# Designing a minibinder against the ribonuclease VapC

This site on the bacterial ribonuclease VapC mixes hydrophobic and polar chemistry. Phenylalanine, leucine and isoleucine side chains lie among charged residues and loops with exposed backbone groups, and a binder has to accommodate them all. Here a 63-residue minibinder with two helices is edited in steps, each made on the best design so far and compared with it. All structures and binding effects come from computational prediction, not from experiment.

Target sequence: MVLVDTSVWIDFFNSQENEKVSQLKEAISNNEDIAICGVILTEVLQGIKNKKEYELVKEIFESLSYLEMNKIIFTDAANIYRNLRKAGITIRKPVDCMIASVAMNYKIALIHNDKDFDPIEEKLNLIQY

Starting binder: KKKKKKKKSKSEKKLEIAINILQLLIKIFQQRIKKAGGDSEEIEEAIEFIERLLVKLIELLEQ

Structure prediction before any mutation:
């Protein structure tokens, strides 16, 4: 199972070619379980302006594994933020800590194209795909 | 001799988007068929679901 971040979904649906889209295509081809969480769902859908595209992507995402975000995941997201601050790393987006917390709590890899995850991978248990 | 990366036309980009979505739909269909385990009602539901999404993809591409 792999968690796919918002930036990779946007690039995939816009046919952008990069290493992370290639990783998603490989996961699809290898029949790996593809997962999202609520934050990723909202971020992808809110960015779609075309109504027909919105409805299609929404239905596609209903077929993917959906990882619930509970109080433990939100608390651990706060701990990720606090741990980075102790290491002298200023957090930029609370959402990134929430997504990282989902991946870490479910013990699965994250496919992302966002440098904001790099310190989480370097300092903590976030698995890179 | 370095080839400049070809810029994609609107038609080529549209086709590539369709291919990406189709690969994902094929995966979804295969998973539903496997989960059905030969149950004819679940197989029919999987077919109807994929047919609906394919119609939506065609409508998106025809815009």
């Amino acid at each position: 199972m792999v968690l796919v971040d918002t930036s990779v979904w946007i690039d995939f649906f816009n046919s952008q070619e990069n290493e992370k889209v290639s990783q998603l295509k490989e996961a699809i081809s290898n029949n790996e379980d593809i997962a999202i969480c609520g934050v990723i769902l909202t971020e992808v859908l809110q960015g779609i302006k075309n109504k027909k595209e919105y409805e299609l992507v929404k239905e596609i995402f209903e077929s993917l594994s959906y990882l619930e975000m509970n109080k433990i995941i939100f608390t651990d997201a706060a701990n990720i933020y606090r741990n980075l601050r102790k290491a002298g790393i200023t957090i930029r987006k609370p959402v990134d800590c929430m997504i990282a917390s989902v991946a870490m709590n479910y013990k699965i890899a994250l496919i992302h194209n966002d440098k904001d995850f790099d310190p989480i991978e370097e300092k903590l248990n976030l698995i890179q795909y | 001799k370095k080839k400049k990366k070809k810029k994609k036309s609107k038609s080529e980009k549209k086709l590539e988007i369709a291919i990406n979505i189709l690969q994902l739909l094929i995966k979804i269909f295969q998973q539903r068929i496997k989960k059905a385990g030969g149950d004819s009602e679940e197989i029919e539901e999987a077919i109807e679901f994929i047919e609906r999404l394919l119609v939506k993809l065609i409508e998106l591409l025809e815009q």

## Step 1: I28A, R52A, L53Y

The binder's Ile28, in helix 1, rests on target Ser63. In helix 2, its Arg52 forms a salt bridge with target Glu59, and its Leu53 lies against target Leu56 and Glu59.

The variant underperforms badly in silico and has no reliable binding mode. Trimming two contacting side chains while enlarging a third may spoil the fit, but their effects cannot be separated.

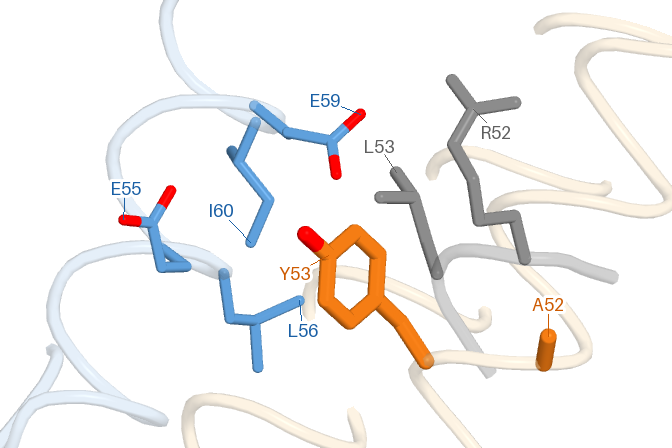
L53Y and R52A, overlaid on the earlier pose near target Glu55, Leu56, Glu59 and Ile60, with old side chains gray, new ones orange and target residues blue. The close-ups each come from a single predicted structure, whose polar contacts are dashed; only those that persist from model to model count as bonds in the text.

## Step 2: K8R, K13E, R52Y

Lys8, in the binder's N-terminal loop, pairs with target Glu17. Binder Lys13 grazes target Asn14 to Gln16, and binder Arg52 pairs with target Glu59.

The set is predicted to be neutral and is not kept. Arg8 hydrogen-bonds to target Ser15, Glu13 stays marginal, and Tyr52 lies against target Glu59. The salt bridges from binder positions 8, 52 and 56 all disappear, which suggests that they are replaceable.

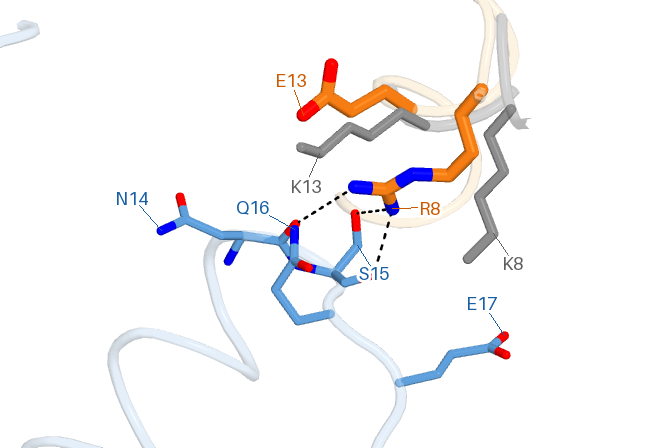
K8R and K13E beside target Asn14, Ser15, Gln16 and Glu17.

## Step 3: I28L, L57R

Binder Ile28 touches target Ser63, while Leu57 in helix 2 meets target Leu56.

This pair ranks far worse, and the binder docks differently. Leu28 now contacts target Phe13, Glu53, Leu56 and Val57, and Arg57 hydrogen-bonds to the backbone of target Ile28 and Ser29. A charge replacing a hydrophobic contact could disfavor the original pose, though the altered branching at position 28 may also matter.

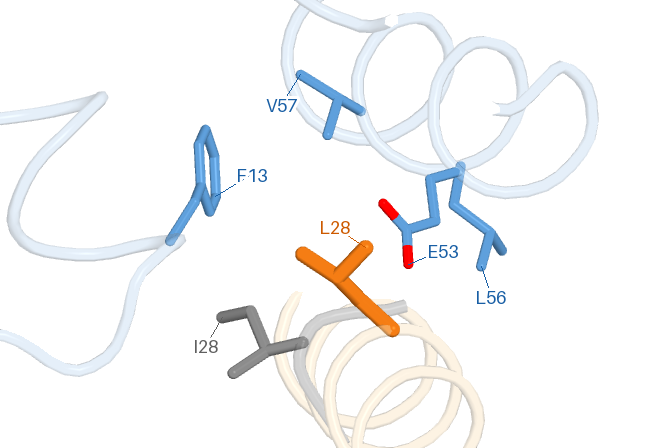
I28L near target Phe13, Glu53, Leu56 and Val57, with the old binder overlaid on the new pose.

## Step 4: E16Q, F49Y, R52E

Binder Glu16 hydrogen-bonds to target Ser15 but sits near the like-charged target Glu17. Binder Phe49 leans on target Ser63, and Arg52 pairs with target Glu59.

The prediction is strongly deleterious, with no dependable pose. Glu52 would face another carboxylate, and that repulsion may cost more than simply losing the salt bridge. The other edits could contribute.

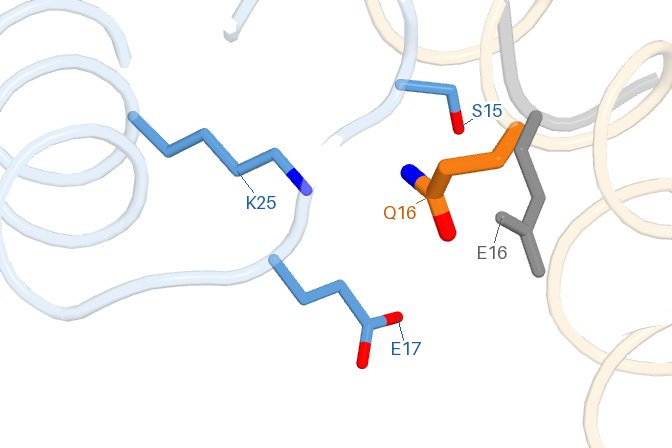
E16Q with target Ser15, Glu17 and Lys25.

## Step 5: N20Y, L24R

Both positions lie in helix 1. Binder Asn20 sits against target Phe12, hydrogen-bonding to its backbone and to target Lys25. Binder Leu24 nestles among target Phe12, Ile28 and Ile60.

The variant ranks much worse, and no convincing complex emerges. Arginine probably brings charge into a hydrophobic cluster, while tyrosine is too long to reproduce asparagine's hydrogen bonds. Either could suffice.

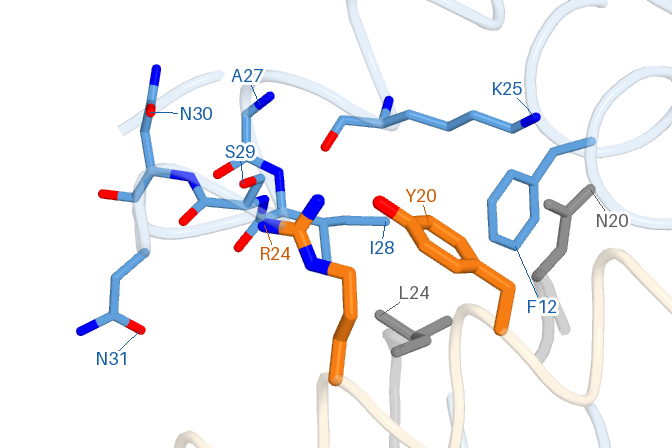
L24R and N20Y, overlaid on the earlier pose near target Phe12, Lys25 and Ala27 to Asn31.

## Step 6: L53I, L60I

In helix 2, Leu53 contacts target Leu56 and Glu59, and Leu60 lies along target Lys52 and Glu53.

The pair underperforms in silico. Both isoleucines keep those partners, with Ile53 adding target Ile60 and Ile60 of the binder adding target Leu56. However, binder Ile21 and Leu25 lose hydrophobic contacts, and Lys8 loses its salt bridge. Branching close to the backbone may shift how the helices settle.

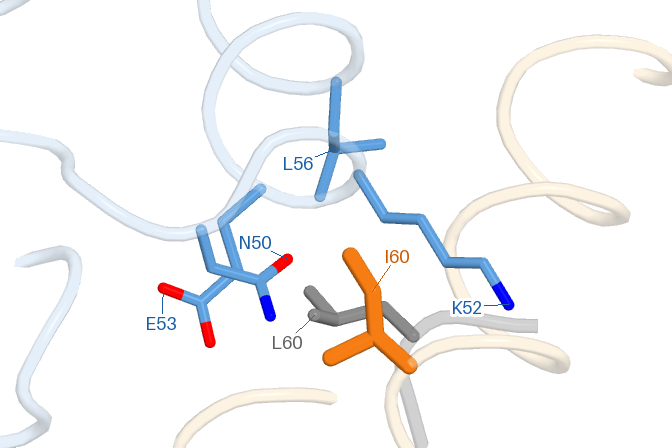
L60I among target Asn50, Lys52, Glu53 and Leu56.

## Step 7: K13Q, I17W, I28Q

Along helix 1, Lys13 skims target Asn14 to Gln16, Ile17 rests on target Asn14 and Ser15, and Ile28 meets target Ser63.

Together the edits are predicted to be deleterious. Trp17 reaches target Phe13, Glu53 and Leu56, Gln13 gains a backbone hydrogen bond to target Ser15, and Gln28 stays on target Ser63. Meanwhile, binder Ile21 trades target Leu56 for Ile60, and binder Leu24 leaves target Phe12. The bulky indole may gain its contacts at the expense of existing packing.

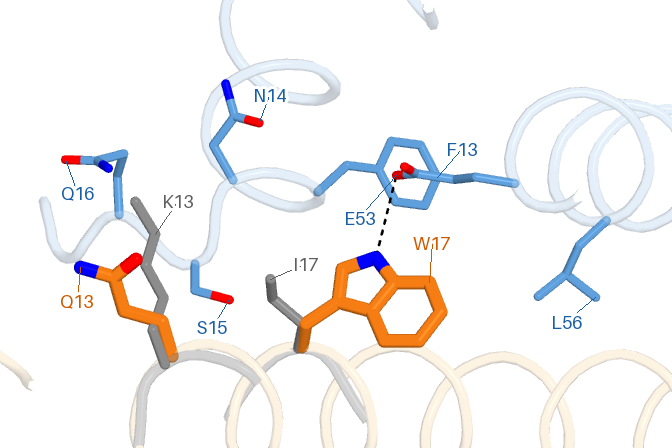
I17W and K13Q near target Phe13 to Gln16, Glu53 and Leu56.

## Step 8: K13L, E59Q

Binder Lys13 brushes target Asn14 to Gln16, and the binder's Glu59 only just reaches target Lys52.

The ranking is essentially unchanged, so the starting binder remains the best design so far. Both replacements stay peripheral, which probably explains why their charges matter little.

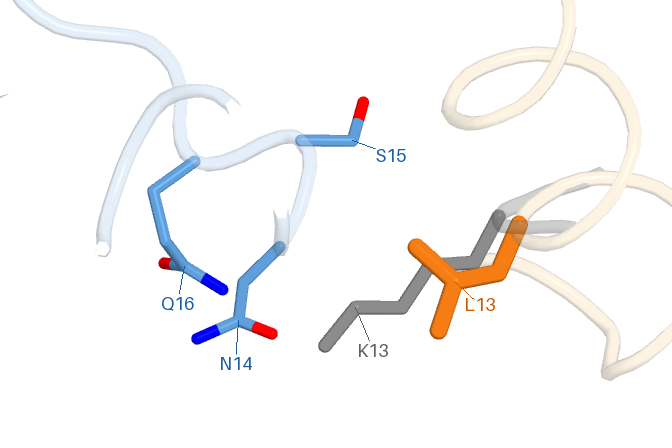
K13L beside target Asn14, Ser15 and Gln16.

## Step 9: I17M, K56M

Binder Ile17 lies against target Asn14 and Ser15. Binder Lys56, in helix 2, forms a salt bridge with target Glu59.

This variant outperforms the starting binder in silico, and both edits are carried forward. Met56 spreads over target Glu55, Leu56 and Glu59, while Met17 and binder Lys13 make backbone hydrogen bonds to target Ser15. Flexible, nonpolar methionine plausibly covers target Leu56 better than lysine does, and may let helix 1 settle against the loop at position 17. Neither edit is tested alone.

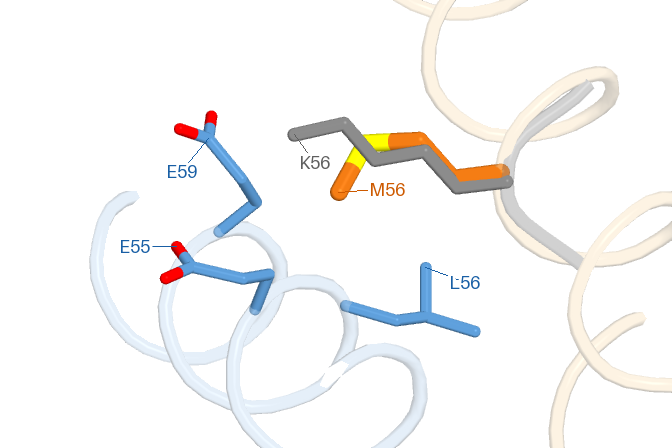
K56M against target Glu55, Leu56 and Glu59.

## Step 10: K4P, E16Q, K27Y

Binder Lys4 has no lasting target contact, and Glu16 sits near target Glu17. Binder Lys27, in helix 1, lies on target Ile28 and Ile34 and hydrogen-bonds to the backbone of target Glu32.

The combination ranks far worse and is dropped. Pro4 makes no steady contact, Gln16 rests on target Ser15, and Tyr27 extends across the target loop from Asn31 to Ile34. Elsewhere, binder Leu25, Phe49 and Leu53 each lose a packing partner. The contacts do not reveal which edit is responsible.

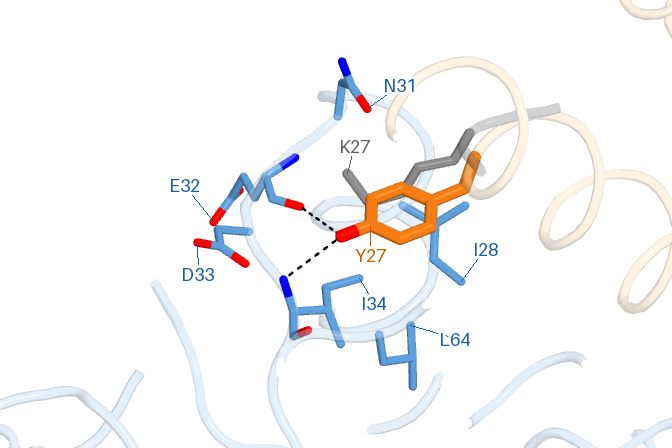
K27Y with target Ile28, Asn31 to Ile34, and Leu64.

## Step 11: K5S, Q23D, K27Y

Binder Lys5 has no steady partner, and Gln23 grazes target Lys25 and Ile28. Binder Lys27 again starts on target Ile28, Ile34 and the Glu32 backbone.

The edits are predicted to be beneficial, and all three enter the best design so far. Tyr27 lies across target Ile28, Asn31, Glu32 and Ile34, hydrogen-bonding to the backbone of the last two. Binder Gln31 also gains a hydrogen bond to target Asn31, while Ser5 and Asp23 make little or no contact.

A ring tipped with a hydroxyl seems suited to hydrophobic side chains beside exposed backbone. Yet Tyr27 makes the same contacts in step 10, so the accompanying edits evidently matter and tyrosine cannot take sole credit.

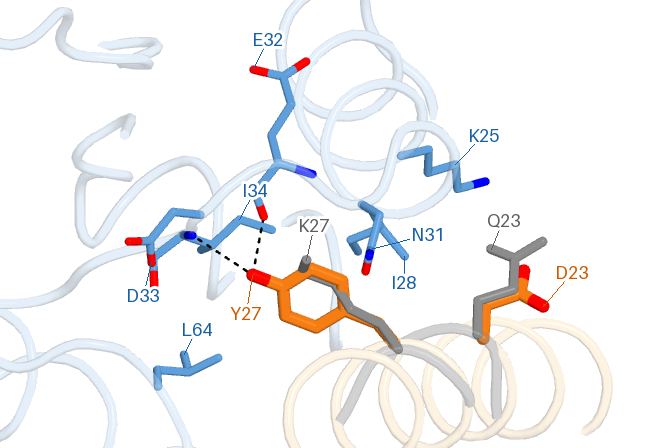
K27Y and Q23D near target Lys25, Ile28, Asn31 to Ile34, and Leu64.

## Step 12: S11A, E16Q

Binder Ser11 makes no consistent contact, and Glu16 remains close to target Glu17.

The predicted effect is neutral, and neither edit is kept. Gln16 touches target Ser15, while binder Gln63 loses its packing against target Lys52. Removing the like-charge pair brings no evident gain. E16Q alone therefore seems unlikely to explain steps 4 and 10, leaving K4P a suspect in the latter.

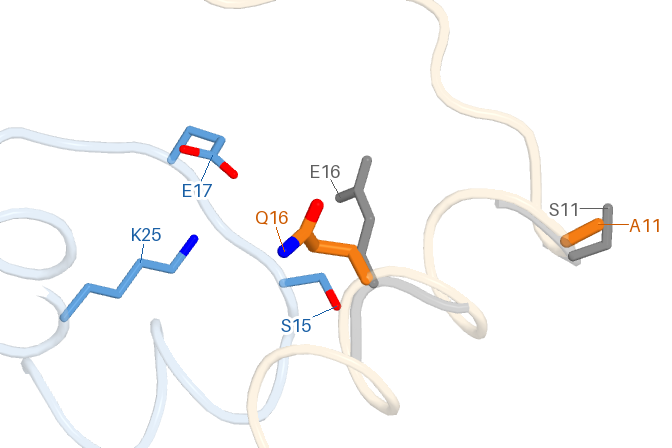
E16Q and S11A, shown with target Ser15, Glu17 and Lys25.

## Step 13: L15E, I47Y, R52K

Binder Leu15 and Ile47 have no steady target partners, whereas Arg52 pairs with target Glu59.

The variant ranks about level and is set aside. Glu15 and Tyr47 stay out of the interface, and the binder's new lysine preserves the salt bridge, so either positive side chain appears to serve.

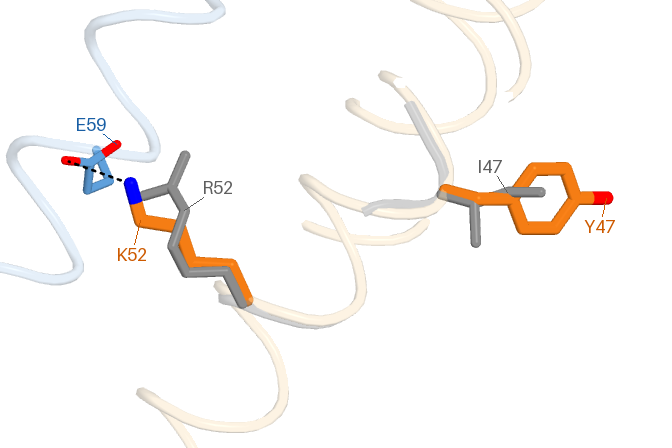
R52K and I47Y, shown with target Glu59.

## Step 14: I28Y, L53Y

Binder Ile28 now contacts target Ile60 as well as Ser63, and Leu53 lies on target Leu56 and Glu59.

In silico, the double tyrosine underperforms by a wide margin. Tyr28 hydrogen-bonds to target Glu59, and Tyr53 to the backbone of target Leu56, but binder Lys8 and Lys13 lose their hydrogen bonds to target Ser15. The two large rings may tilt the binder away from that loop.

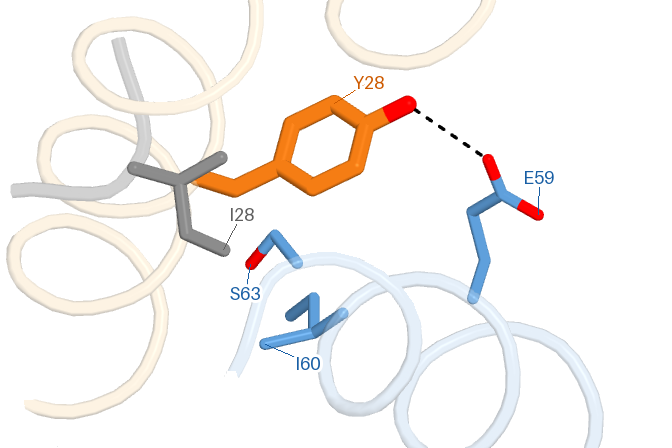
I28Y against target Glu59, Ile60 and Ser63.

## Step 15: L24K, L53E

Binder Leu24 is surrounded by target Phe12, Phe13, Ile28 and Ile60. Binder Leu53 contacts target Leu56 and Glu59.

These edits are predicted to be severely deleterious, leaving no trustworthy pose. Lys24 would bury a charge, as arginine would in step 5, and the binder's new glutamate would approach target Glu59. Both are plausible causes.

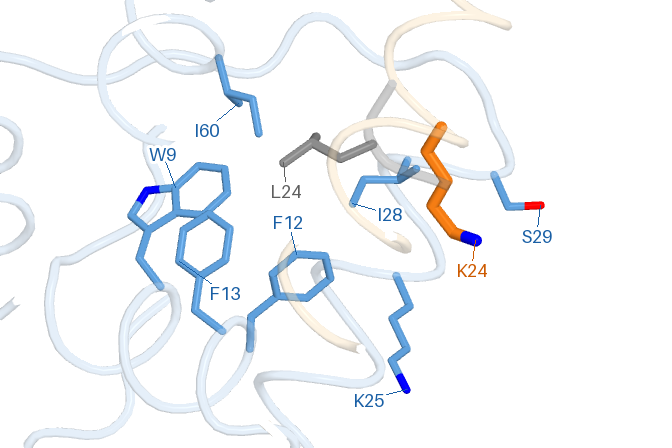
L24K, overlaid on the earlier pose near target Trp9, Phe12, Phe13, Lys25, Ile28, Ser29 and Ile60.

## Step 16: K13L, K35R, V55R

Binder Lys13 makes a backbone hydrogen bond to target Ser15. Binder Lys35 and Val55 have no persistent contacts.

The ranking barely moves, and the edits are not adopted. Leu13 keeps the bond, as expected for a main-chain interaction, although binder Lys8 loses its own bond to target Ser15. Neither arginine engages the target.

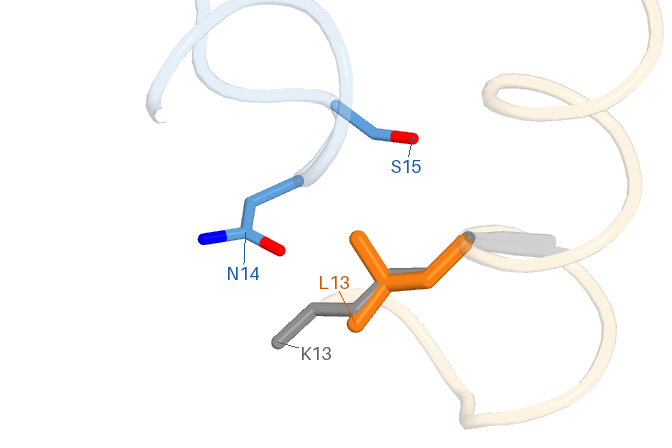
K13L next to target Asn14 and Ser15.

## Step 17: K10P, S11A, Q30R

Binder Lys10 and Ser11, at the start of helix 1, lack steady contacts. Binder Gln30 lightly touches target Asn31.

This set is also predicted to be neutral and is not retained. Arg30 leans on target Asn31 without evident benefit. Proline is probably tolerated because a helix's first turn does not need its backbone NH.

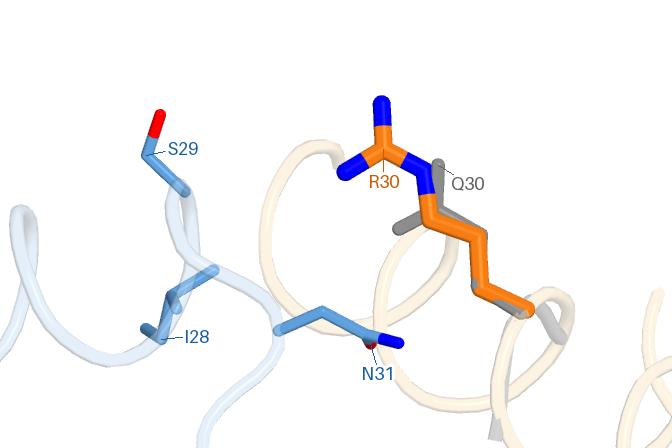
Q30R near target Ile28, Ser29 and Asn31.

## The resulting design

The best design overall comes from step 11 and carries K5S, I17M, Q23D, K27Y and K56M. It ranks better than the starting binder, and its interface is predicted with confidence.

Final binder: KKKKSKKKSKSEKKLEMAINILDLLIYIFQQRIKKAGGDSEEIEEAIEFIERLLVMLIELLEQ

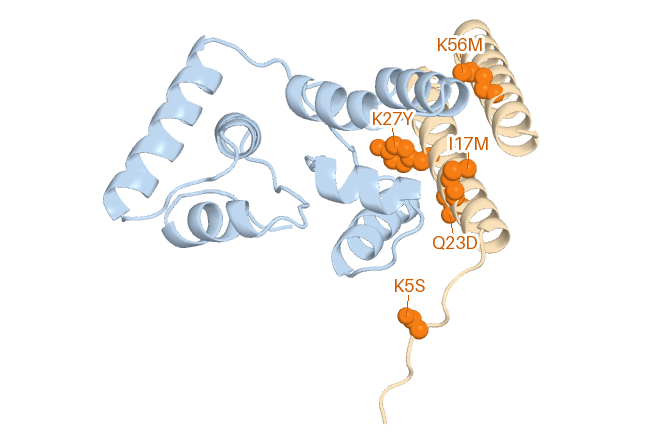
The final complex, with the target pale blue, the binder pale orange and side chains that differ from the start as orange spheres.

## What the target wants from a binder

The predictions favor medium-sized hydrophobic side chains at the center. Binder Ile21, Leu24, Leu25 and Ile28 cover target Phe12, Phe13, Ile28, Leu56 and Ile60. From helix 2, Leu53, Met56 and Leu57 converge on target Leu56, with Leu60 alongside on target Lys52 and Glu53.

At the edges, the favored design bonds to the target's backbone: binder Asn20 to Phe12, Met17 to Ser15, and Tyr27 to Glu32 and Ile34. Binder position 52 accepts arginine, lysine or tyrosine opposite target Glu59, and position 13 tolerates varied side chains.

The predictions disfavor variants with charges at binder positions 24, 53 or 57, an acid at 52, bulky rings at 17, 20, 28 or 53, or isoleucines at both 53 and 60. These edits all come in combinations, so individual blame is inferred. Extra contacts appear not to help when they disturb the packing already in place.